The starting design is a nanobody that lays its three CDR loops and part of its framework against a largely helical, nonpolar face of a STAS/SEC14 domain-containing protein from Thalassobacter.

Target: MAIKYHEHATQPVFEIEVAGKITQADMDSVLPRLEAFLQRHGKVRMVEVIPTFEGFELSTIWEGIKFDVAHIRDIDRVAVVTDVGWIGGLTRALCRVSPLEIRVFDMADLEAARAWVEAP

Starting design: EVQLVESGGGQVETGGSLRLSCQASGSISNIIFIAWFRQRPGKEREFVATIIIRDGATTYGSSVKGRFTISRDNAKSTVYLQMNSLKPEDTAVYYCYALGYRSSSWGQGTQVTVSS

Co-folded model of the target and the binder:
């Protein structure tokens, strides 16, 4: 599966990683689970991991941005974990105009990103 | 809904310049950012540049940084991509993309061909 996702056990945190070329079936599998997770918790936090970019990740990245925008009132924090420069740059620029608490982390700081979204 | 129309594509020699336009219409007050992507022959779409509408902040892809400039004219609801020092590898269909609070849209694309 080209998208890896999981829910943290006791915290309302959802984590997604782009692991390969994304298919429509991958998106159809993941989006309903994200929507259900949102309904269960009301307010959630997210970790979005984008380890590489070879061009095919584009649809996943845009679906992720659309999801975040559509649910801006239901999301407390978003950690974006990536070494891809333009993704980090766009995310940092969006932070300045967004009411969401968004931070960008390098891939080496994945555990710090996880700790940050779980913190009170 | 937002509709996007690209224009300004064409054929140009290596080292030349072109300016692409992306005109937005419809529910444009809800646009968060406008971006340019391109699709080279046989390749997937790749990021070129983006501009955040609210504060004008820009981001560029590494292959175009220093050569391309994205800008906007809010009065005309238009975003521009100034492409200087063009290379044959810049040959592609260039697409405008808008993300807003309620919708996203792609334009139909405009062809840029850079000859040797």
């Amino acid at each position: 599966m080209a998208i890896k996702y999981h829910e943290h056990a006791t915290q309302p945190v959802f984590e997604i990683e782009v692991a390969g070329k994304i298919t429509q079936a991958d998106m159809d599998s993941v989006l309903p689970r994200l929507e259900a997770f949102l309904q269960r918790h009301g307010k959630v936090r997210m970790v979005e991991v984008i380890p590489t970019f070879e061009g095919f990740e584009l649809s996943t990245i845009w679906e992720g941005i659309k999801f975040d925008v559509a649910h801006i009132r239901d999301i407390d924090r978003v950690a974006v974990v990536t070494d891809v420069g333009w993704i980090g740059g766009l995310t940092r620029a969006l932070c300045r105009v967004s009411p969401l608490e968004i931070r960008v982390f390098d891939m080496a700081d994945l555990e710090a990103a996880r700790a940050w979204v779980e913190a009170p | 809904e937002v509709q996007l129309v690209e224009s300004g594509g064409g054929q140009v020699e290596t080292g030349g310049s072109l300016r692409l336009s992306c005109q937005a219409s419809g529910s444009i007050s809800n646009i968060i950012f406008i971006a340019w992507f391109r699709q080279r022959p046989g390749k997937e779409r790749e990021f070129v540049a983006t501009i955040i509408i609210r504060d004008g902040a820009t981001t560029y892809g590494s292959s175009v940084k220093g050569r391309f400039t994205i800008s906007r004219d809010n009065a005309k609801s238009t975003v521009y991509l100034q492409m200087n020092s063009l290379k044959p590898e810049d040959t592609a269909v260039y697409y405008c993309y808008a993300l807003g609070y309620r919708s996203s849209s792609w334009g139909q694309g405009t062809q840029v061909t850079v000859s040797s």

Binder Phe33, Phe37, Tyr97 and Trp106 gather around target Trp62. CDR2 covers the target's helical stretch from Trp86 to Val97, while CDR3 reaches target Ile65, Lys66 and Val69. Numbering is sequential along each chain and follows no antibody scheme. All structures and effects on binding here are computed predictions, not measurements.

## Round 1

Q: Binder Asp55 forms a salt bridge with target Arg96 and touches Val97; binder Tyr97 rests on target Trp62. Does the Asp55→Ile, Tyr97→Phe variant bind less or more avidly than the starting design?

A: More avidly, by prediction, and it becomes the parent sequence, the best so far. Ile55 lies against target Arg96 and Val97, so nonpolar contact may outweigh the lost salt bridge, though neither change is isolated. Phe97 has no steady partner, and binder Ile32 and Phe37 lose target Val69 and Trp62, respectively.

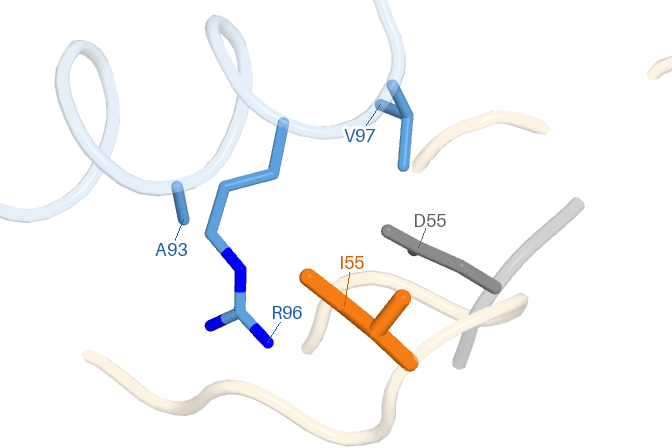
Asp55→Ile, old side chain gray and new orange, with target Ala93, Arg96 and Val97 in blue. In every panel, a dashed line is a polar contact in that particular model; the text goes by what most predictions agree on, which may be fewer bonds.

## Round 2

Q: Binder Ile52 sits against target Leu90, Ala93 and Leu94; binder Ser104 grazes target Ile61 and Ile65. Do Ile52→Phe and Ser104→Met weaken the interaction?

A: Yes, predicted binding weakens greatly, and the parent sequence stays. No reliable binding arrangement emerges. A rigid ring may crowd the helix at binder position 52, but methionine could share the blame.

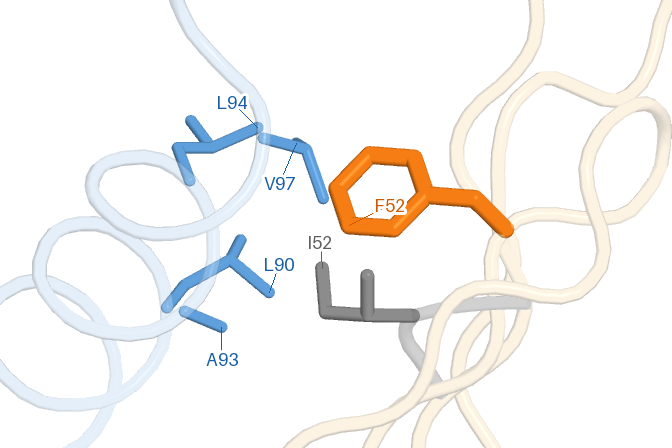
Ile52→Phe beside target Leu90, Ala93, Leu94 and Val97.

## Round 3

Q: Binder Thr59 contacts target Trp86 and Gly89; binder Arg102 has no consistent partner. True or false: relative to the parent sequence, Thr59→Asp with Arg102→Ser would favor binding.

A: False; the pair is predicted to disfavor binding strongly and is dropped. The binder's placement becomes uncertain, perhaps because burying a carboxylate against a nonpolar surface is costly.

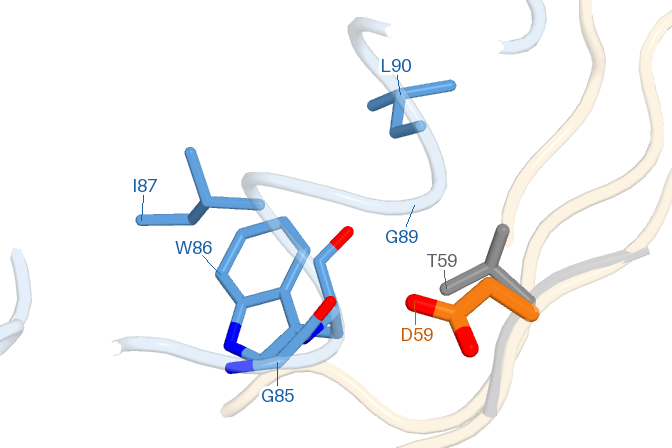
Thr59→Asp laid onto the earlier design's pose, near target Trp86, Gly89 and Leu90.

## Round 4

Q: Binder Ile55 leans on target Arg96 and Val97; binder Ala57 brushes target Ala93 and Arg96. By your best estimate, do Ile55→Asn and Ala57→Leu strengthen, weaken or preserve binding?

A: They weaken it greatly, by the computed estimate, and neither is kept. With no dependable structure to inspect, lost nonpolar contact at binder position 55 and crowding at 57 are both plausible.

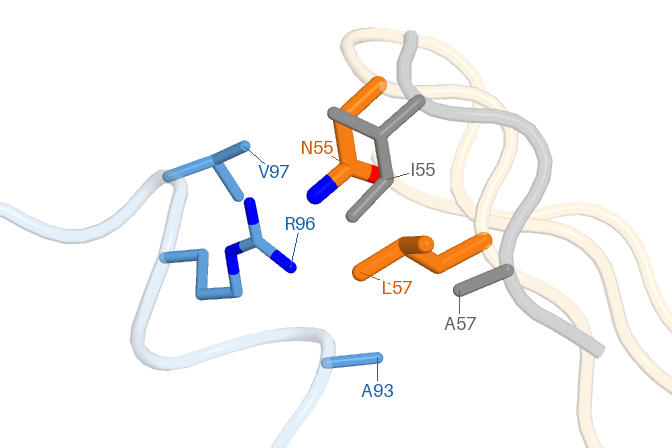
Ile55→Asn and Ala57→Leu near target Ala93, Arg96 and Val97.

## Round 5

Q: Binder Phe33 touches target Leu90, and binder Thr59 meets target Trp86 and Gly89. Could Phe33→Leu with Thr59→Leu weaken the interaction?

A: Yes, a large loss is predicted, so the parent sequence stands. The complex cannot be modelled with confidence. Both new side chains are hydrophobic, which suggests a problem of shape.

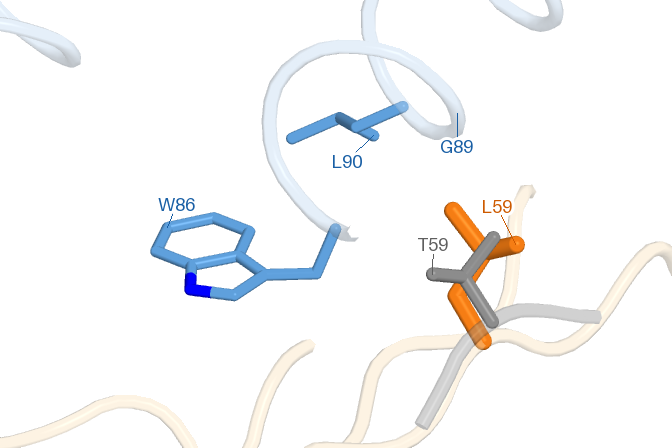
Thr59→Leu beside target Trp86, Gly89 and Leu90.

## Round 6

Q: Binder Thr59 still rests on target Trp86 and Gly89. Does Thr59→Val alone weaken or strengthen the binder's grip?

A: It strengthens the predicted grip and joins the parent sequence. Val59 keeps both contacts. Valine has threonine's branched shape with a methyl replacing the hydroxyl, so it probably fills the same space without having to shed bound water.

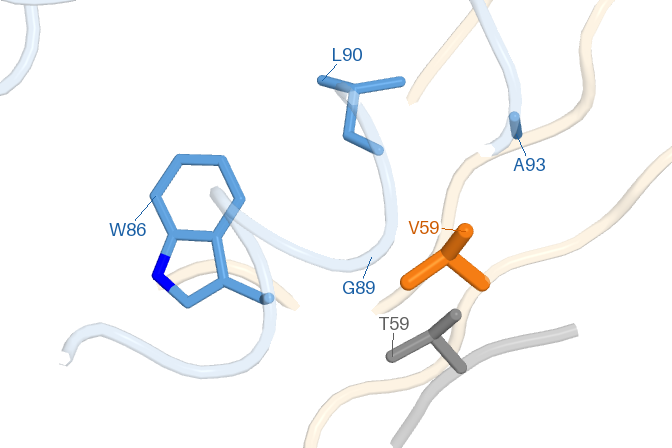
Thr59→Val beside target Trp86, Gly89, Leu90 and Ala93.

## Round 7

Q: Binder Thr50 just reaches target Leu90; binder Leu99 lies on target Ile65 and Lys66. Does the Thr50→Phe, Leu99→Tyr variant bind less or more avidly than the parent sequence?

A: Far less avidly, as modelled, and it is discarded. Phe50 meets target Gly89 and Leu90. Tyr99 touches target Trp62 and Lys66 and hydrogen-bonds to the Trp62 backbone, but leaves Ile65. These contacts do not readily explain so large a loss.

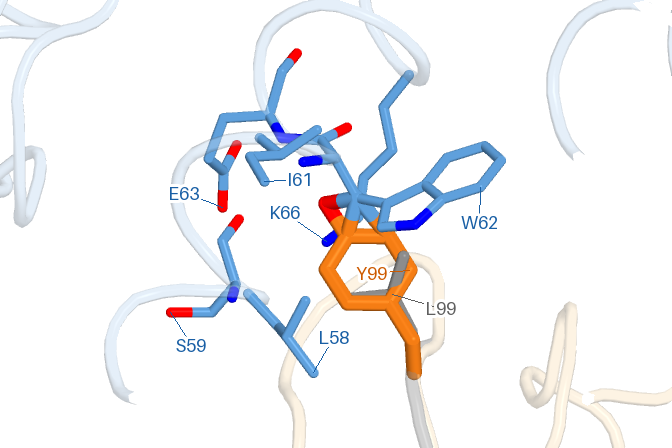
Leu99→Tyr, with the old binder laid onto the new pose, near target Trp62, Glu63 and Lys66.

## Round 8

Q: Binder Phe33 now spans target Trp62 and Leu90. Does Phe33→Leu alone weaken the interaction?

A: Yes, it weakens the predicted interaction, so Phe33 stays. Leu33 only skims target Leu90 and Leu94, while binder Phe37 loses target Trp86 and binder Tyr101 loses target Val69. The ring apparently fills space that leucine cannot. The round 5 variant, differing only by Leu59, fares worse still, implicating that leucine too.

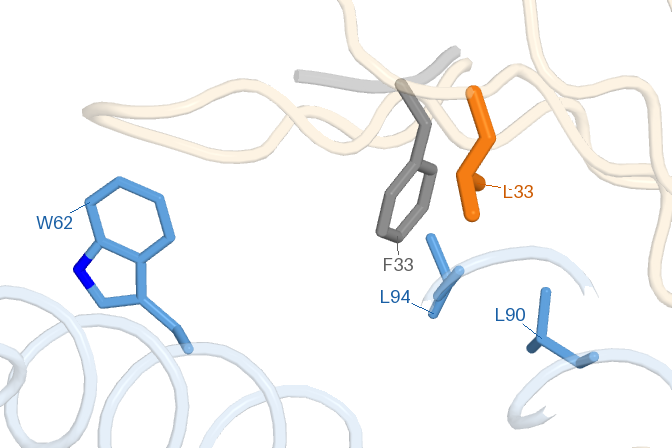
Phe33→Leu among target Trp62, Leu90 and Leu94.

## Round 9

Q: Binder Arg102 makes no lasting target contact. True or false: Arg102→Gly would favor binding.

A: False; predicted binding is about the same, and the parent sequence keeps arginine. Gly102 also lacks a partner, although binder Tyr101 slips off target Val69. The side chain at binder position 102 seems to contribute little.

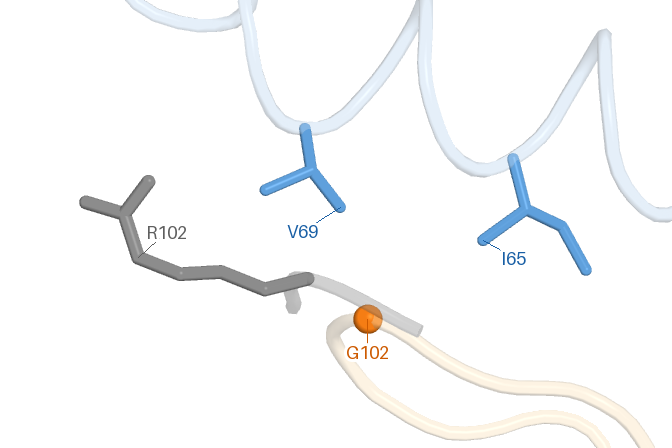
Arg102→Gly with target Ile65 and Val69.

## Round 10

Q: Binder Ala57 lightly touches target Ala93 and Arg96. Would you estimate that Ala57→Trp strengthens, weakens or preserves binding?

A: It weakens binding, by this computation, and is set aside. Trp57 lies against target Arg96, and binder Glu44 picks up target Phe56. Added contacts do not account for the decline; bulk may fit poorly here, consistent with round 4.

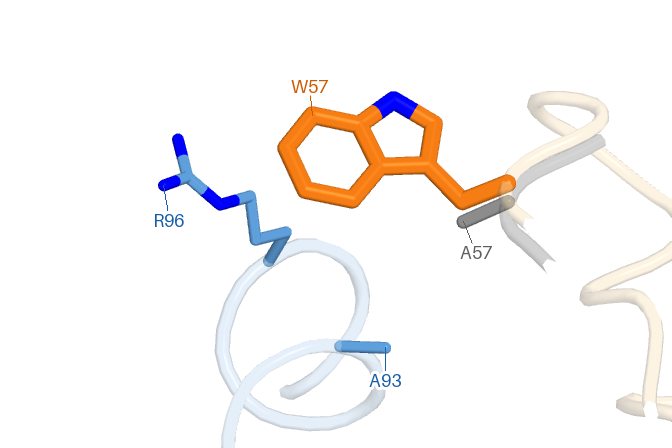
Ala57→Trp beside target Ala93 and Arg96.

## Round 11

Q: Binder Ile55 contacts target Arg96 and Val97; binder Val59 contacts target Trp86 and Gly89. Could Ile55→Asp with Val59→Thr weaken the interaction?

A: Yes, it is expected to weaken sharply, and the parent sequence holds. Asp55 regains its salt bridge to target Arg96, and Thr59 keeps valine's partners. The binder shifts: its Glu44 pairs with target Lys21, its Thr50 meets target Leu90, and its Tyr101 leaves target Val69. Exposed salt bridges seem a poor substitute for nonpolar fit along this helix.

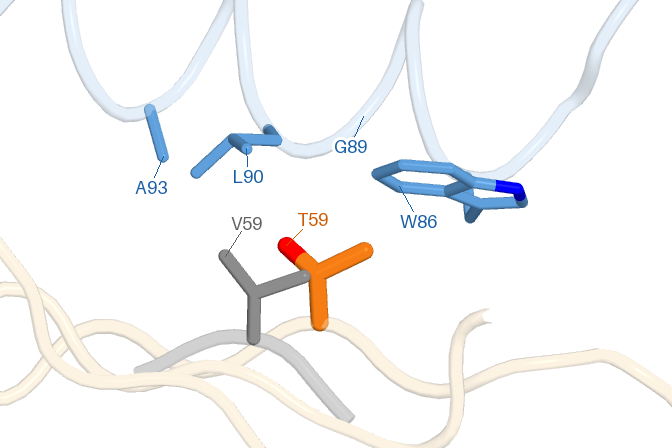
Val59→Thr near target Trp86, Gly89, Leu90 and Ala93.

## Round 12

Q: Binder Leu99 rests on target Ile65 and Lys66, and binder Ser104 grazes that lysine. Do Leu99→Phe and Ser104→Asp weaken or strengthen the grip?

A: They strengthen the modelled grip, and both are carried forward. Phe99 keeps leucine's partners, Asp104 forms a salt bridge with target Lys66, and binder Glu44 gains target Gly55. Charge pairing, a broader nonpolar surface or both may be responsible.

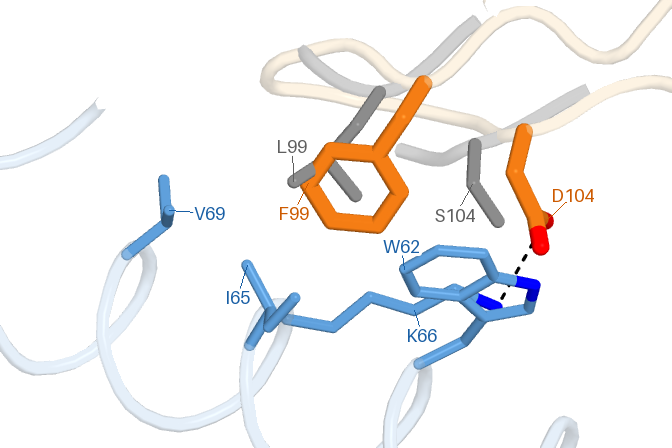
Leu99→Phe and Ser104→Asp with target Trp62, Ile65, Lys66 and Val69.

## Round 13

Q: Binder Val59 sits on target Trp86 and Gly89, and binder Tyr101 on target Val69. Does the Val59→Tyr, Tyr101→Ile variant bind less or more avidly?

A: Much less avidly, by prediction, and it is not kept. No trustworthy placement is found. Tyrosine is probably too large for the space valine occupies, though Ile101 may also matter.

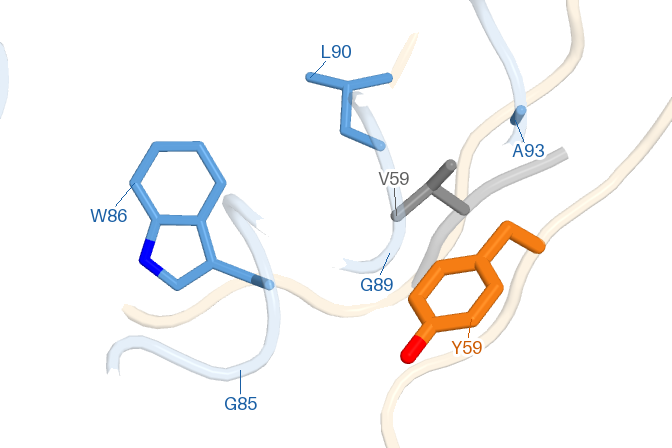
Val59→Tyr near target Trp86, Gly89 and Leu90.

## Round 14

Q: Binder Phe33 touches target Trp62, Leu90 and Leu94; binder Ile52 touches target Ala93, Leu94 and Val97. Do Phe33→His and Ile52→Leu weaken the interaction?

A: Yes, the predicted loss is severe, and the parent sequence remains. The new contacts are too uncertain to read. Histidine adds polarity and leucine moves a branch point, and either might disturb this hydrophobic cluster.

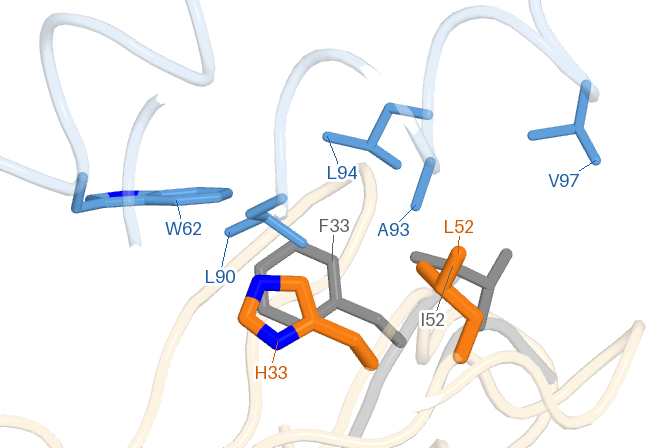
Phe33→His and Ile52→Leu among target Trp62, Leu90, Ala93, Leu94 and Val97.

## Round 15

Q: Binder Gly100 has no regular target partner, and binder Tyr101 leans on target Val69. True or false: Gly100→Asp with Tyr101→Pro would favor binding.

A: True, as computed, and both enter the parent sequence. Pro101 still touches target Val69 and Asp100 finds no steady partner, so contacts leave the gain unexplained. Replacing glycine and adding proline may stiffen CDR3 in a useful shape.

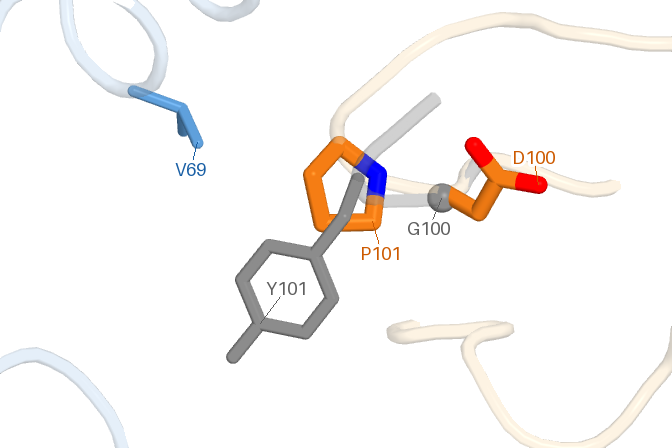
Gly100→Asp and Tyr101→Pro near target Val69.

## Round 16

Q: Binder Ile55 lies against target Arg96 and Val97; binder Asp104 pairs with target Lys66. What is your estimate: do Ile55→Thr and Asp104→Trp strengthen, weaken or preserve binding?

A: They weaken predicted binding, and neither is adopted. Thr55 scarcely reaches target Val97, which binder Ile52 also loses. Trp104 spreads over target Trp62, Glu63 and Lys66, but this apparently cannot offset the missing salt bridge, the looser CDR2 packing or both.

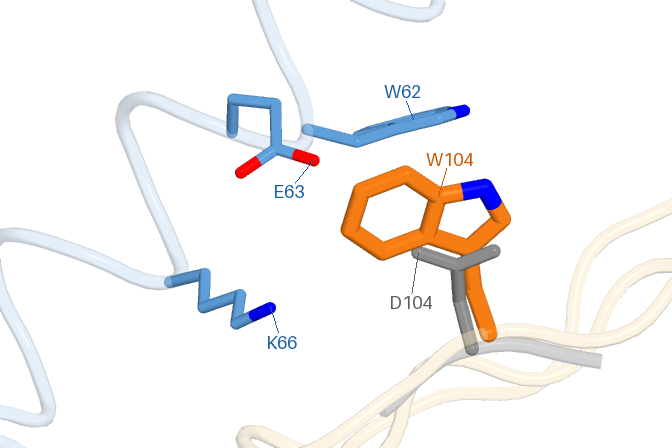
Asp104→Trp beside target Trp62, Glu63 and Lys66.

## What the target wants

The best design is that of round 15, predicted to bind far better than the start. It carries Asp55→Ile, Thr59→Val, Tyr97→Phe, Leu99→Phe, Gly100→Asp, Tyr101→Pro and Ser104→Asp.

Final design: EVQLVESGGGQVETGGSLRLSCQASGSISNIIFIAWFRQRPGKEREFVATIIIRIGATVYGSSVKGRFTISRDNAKSTVYLQMNSLKPEDTAVYYCFAFDPRSDSWGQGTQVTVSS

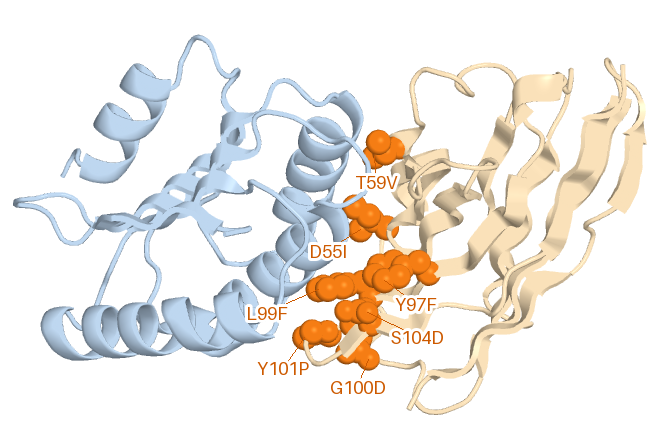
The final complex, target pale blue and binder pale orange, with side chains that differ from the start as orange spheres.

The predictions favor an aromatic core. In the confidently modelled final interface, binder Phe33, Phe37 and Phe97 meet target Trp62, while binder Phe47 covers target Trp86 and binder Trp106 covers target Leu58. Along the target's Trp86 to Val97 stretch, they favor branched nonpolar side chains, namely binder Ile52, Ile55 and Val59, with a small residue at 57. In CDR3 they favor Phe99 against target Ile65 and Lys66, Asp104 paired with that lysine, and Asp100 followed by Pro101 near target Val69, though these changes are tested only in pairs.

The predictions disfavor losing the binder's phenyl ring at 33 or adding bulk at 57 or 59. Paired changes also caution against polar residues at 55, charge at 59 and reshaping Ile52. On this surface, a close fit appears to count for more than extra contacts.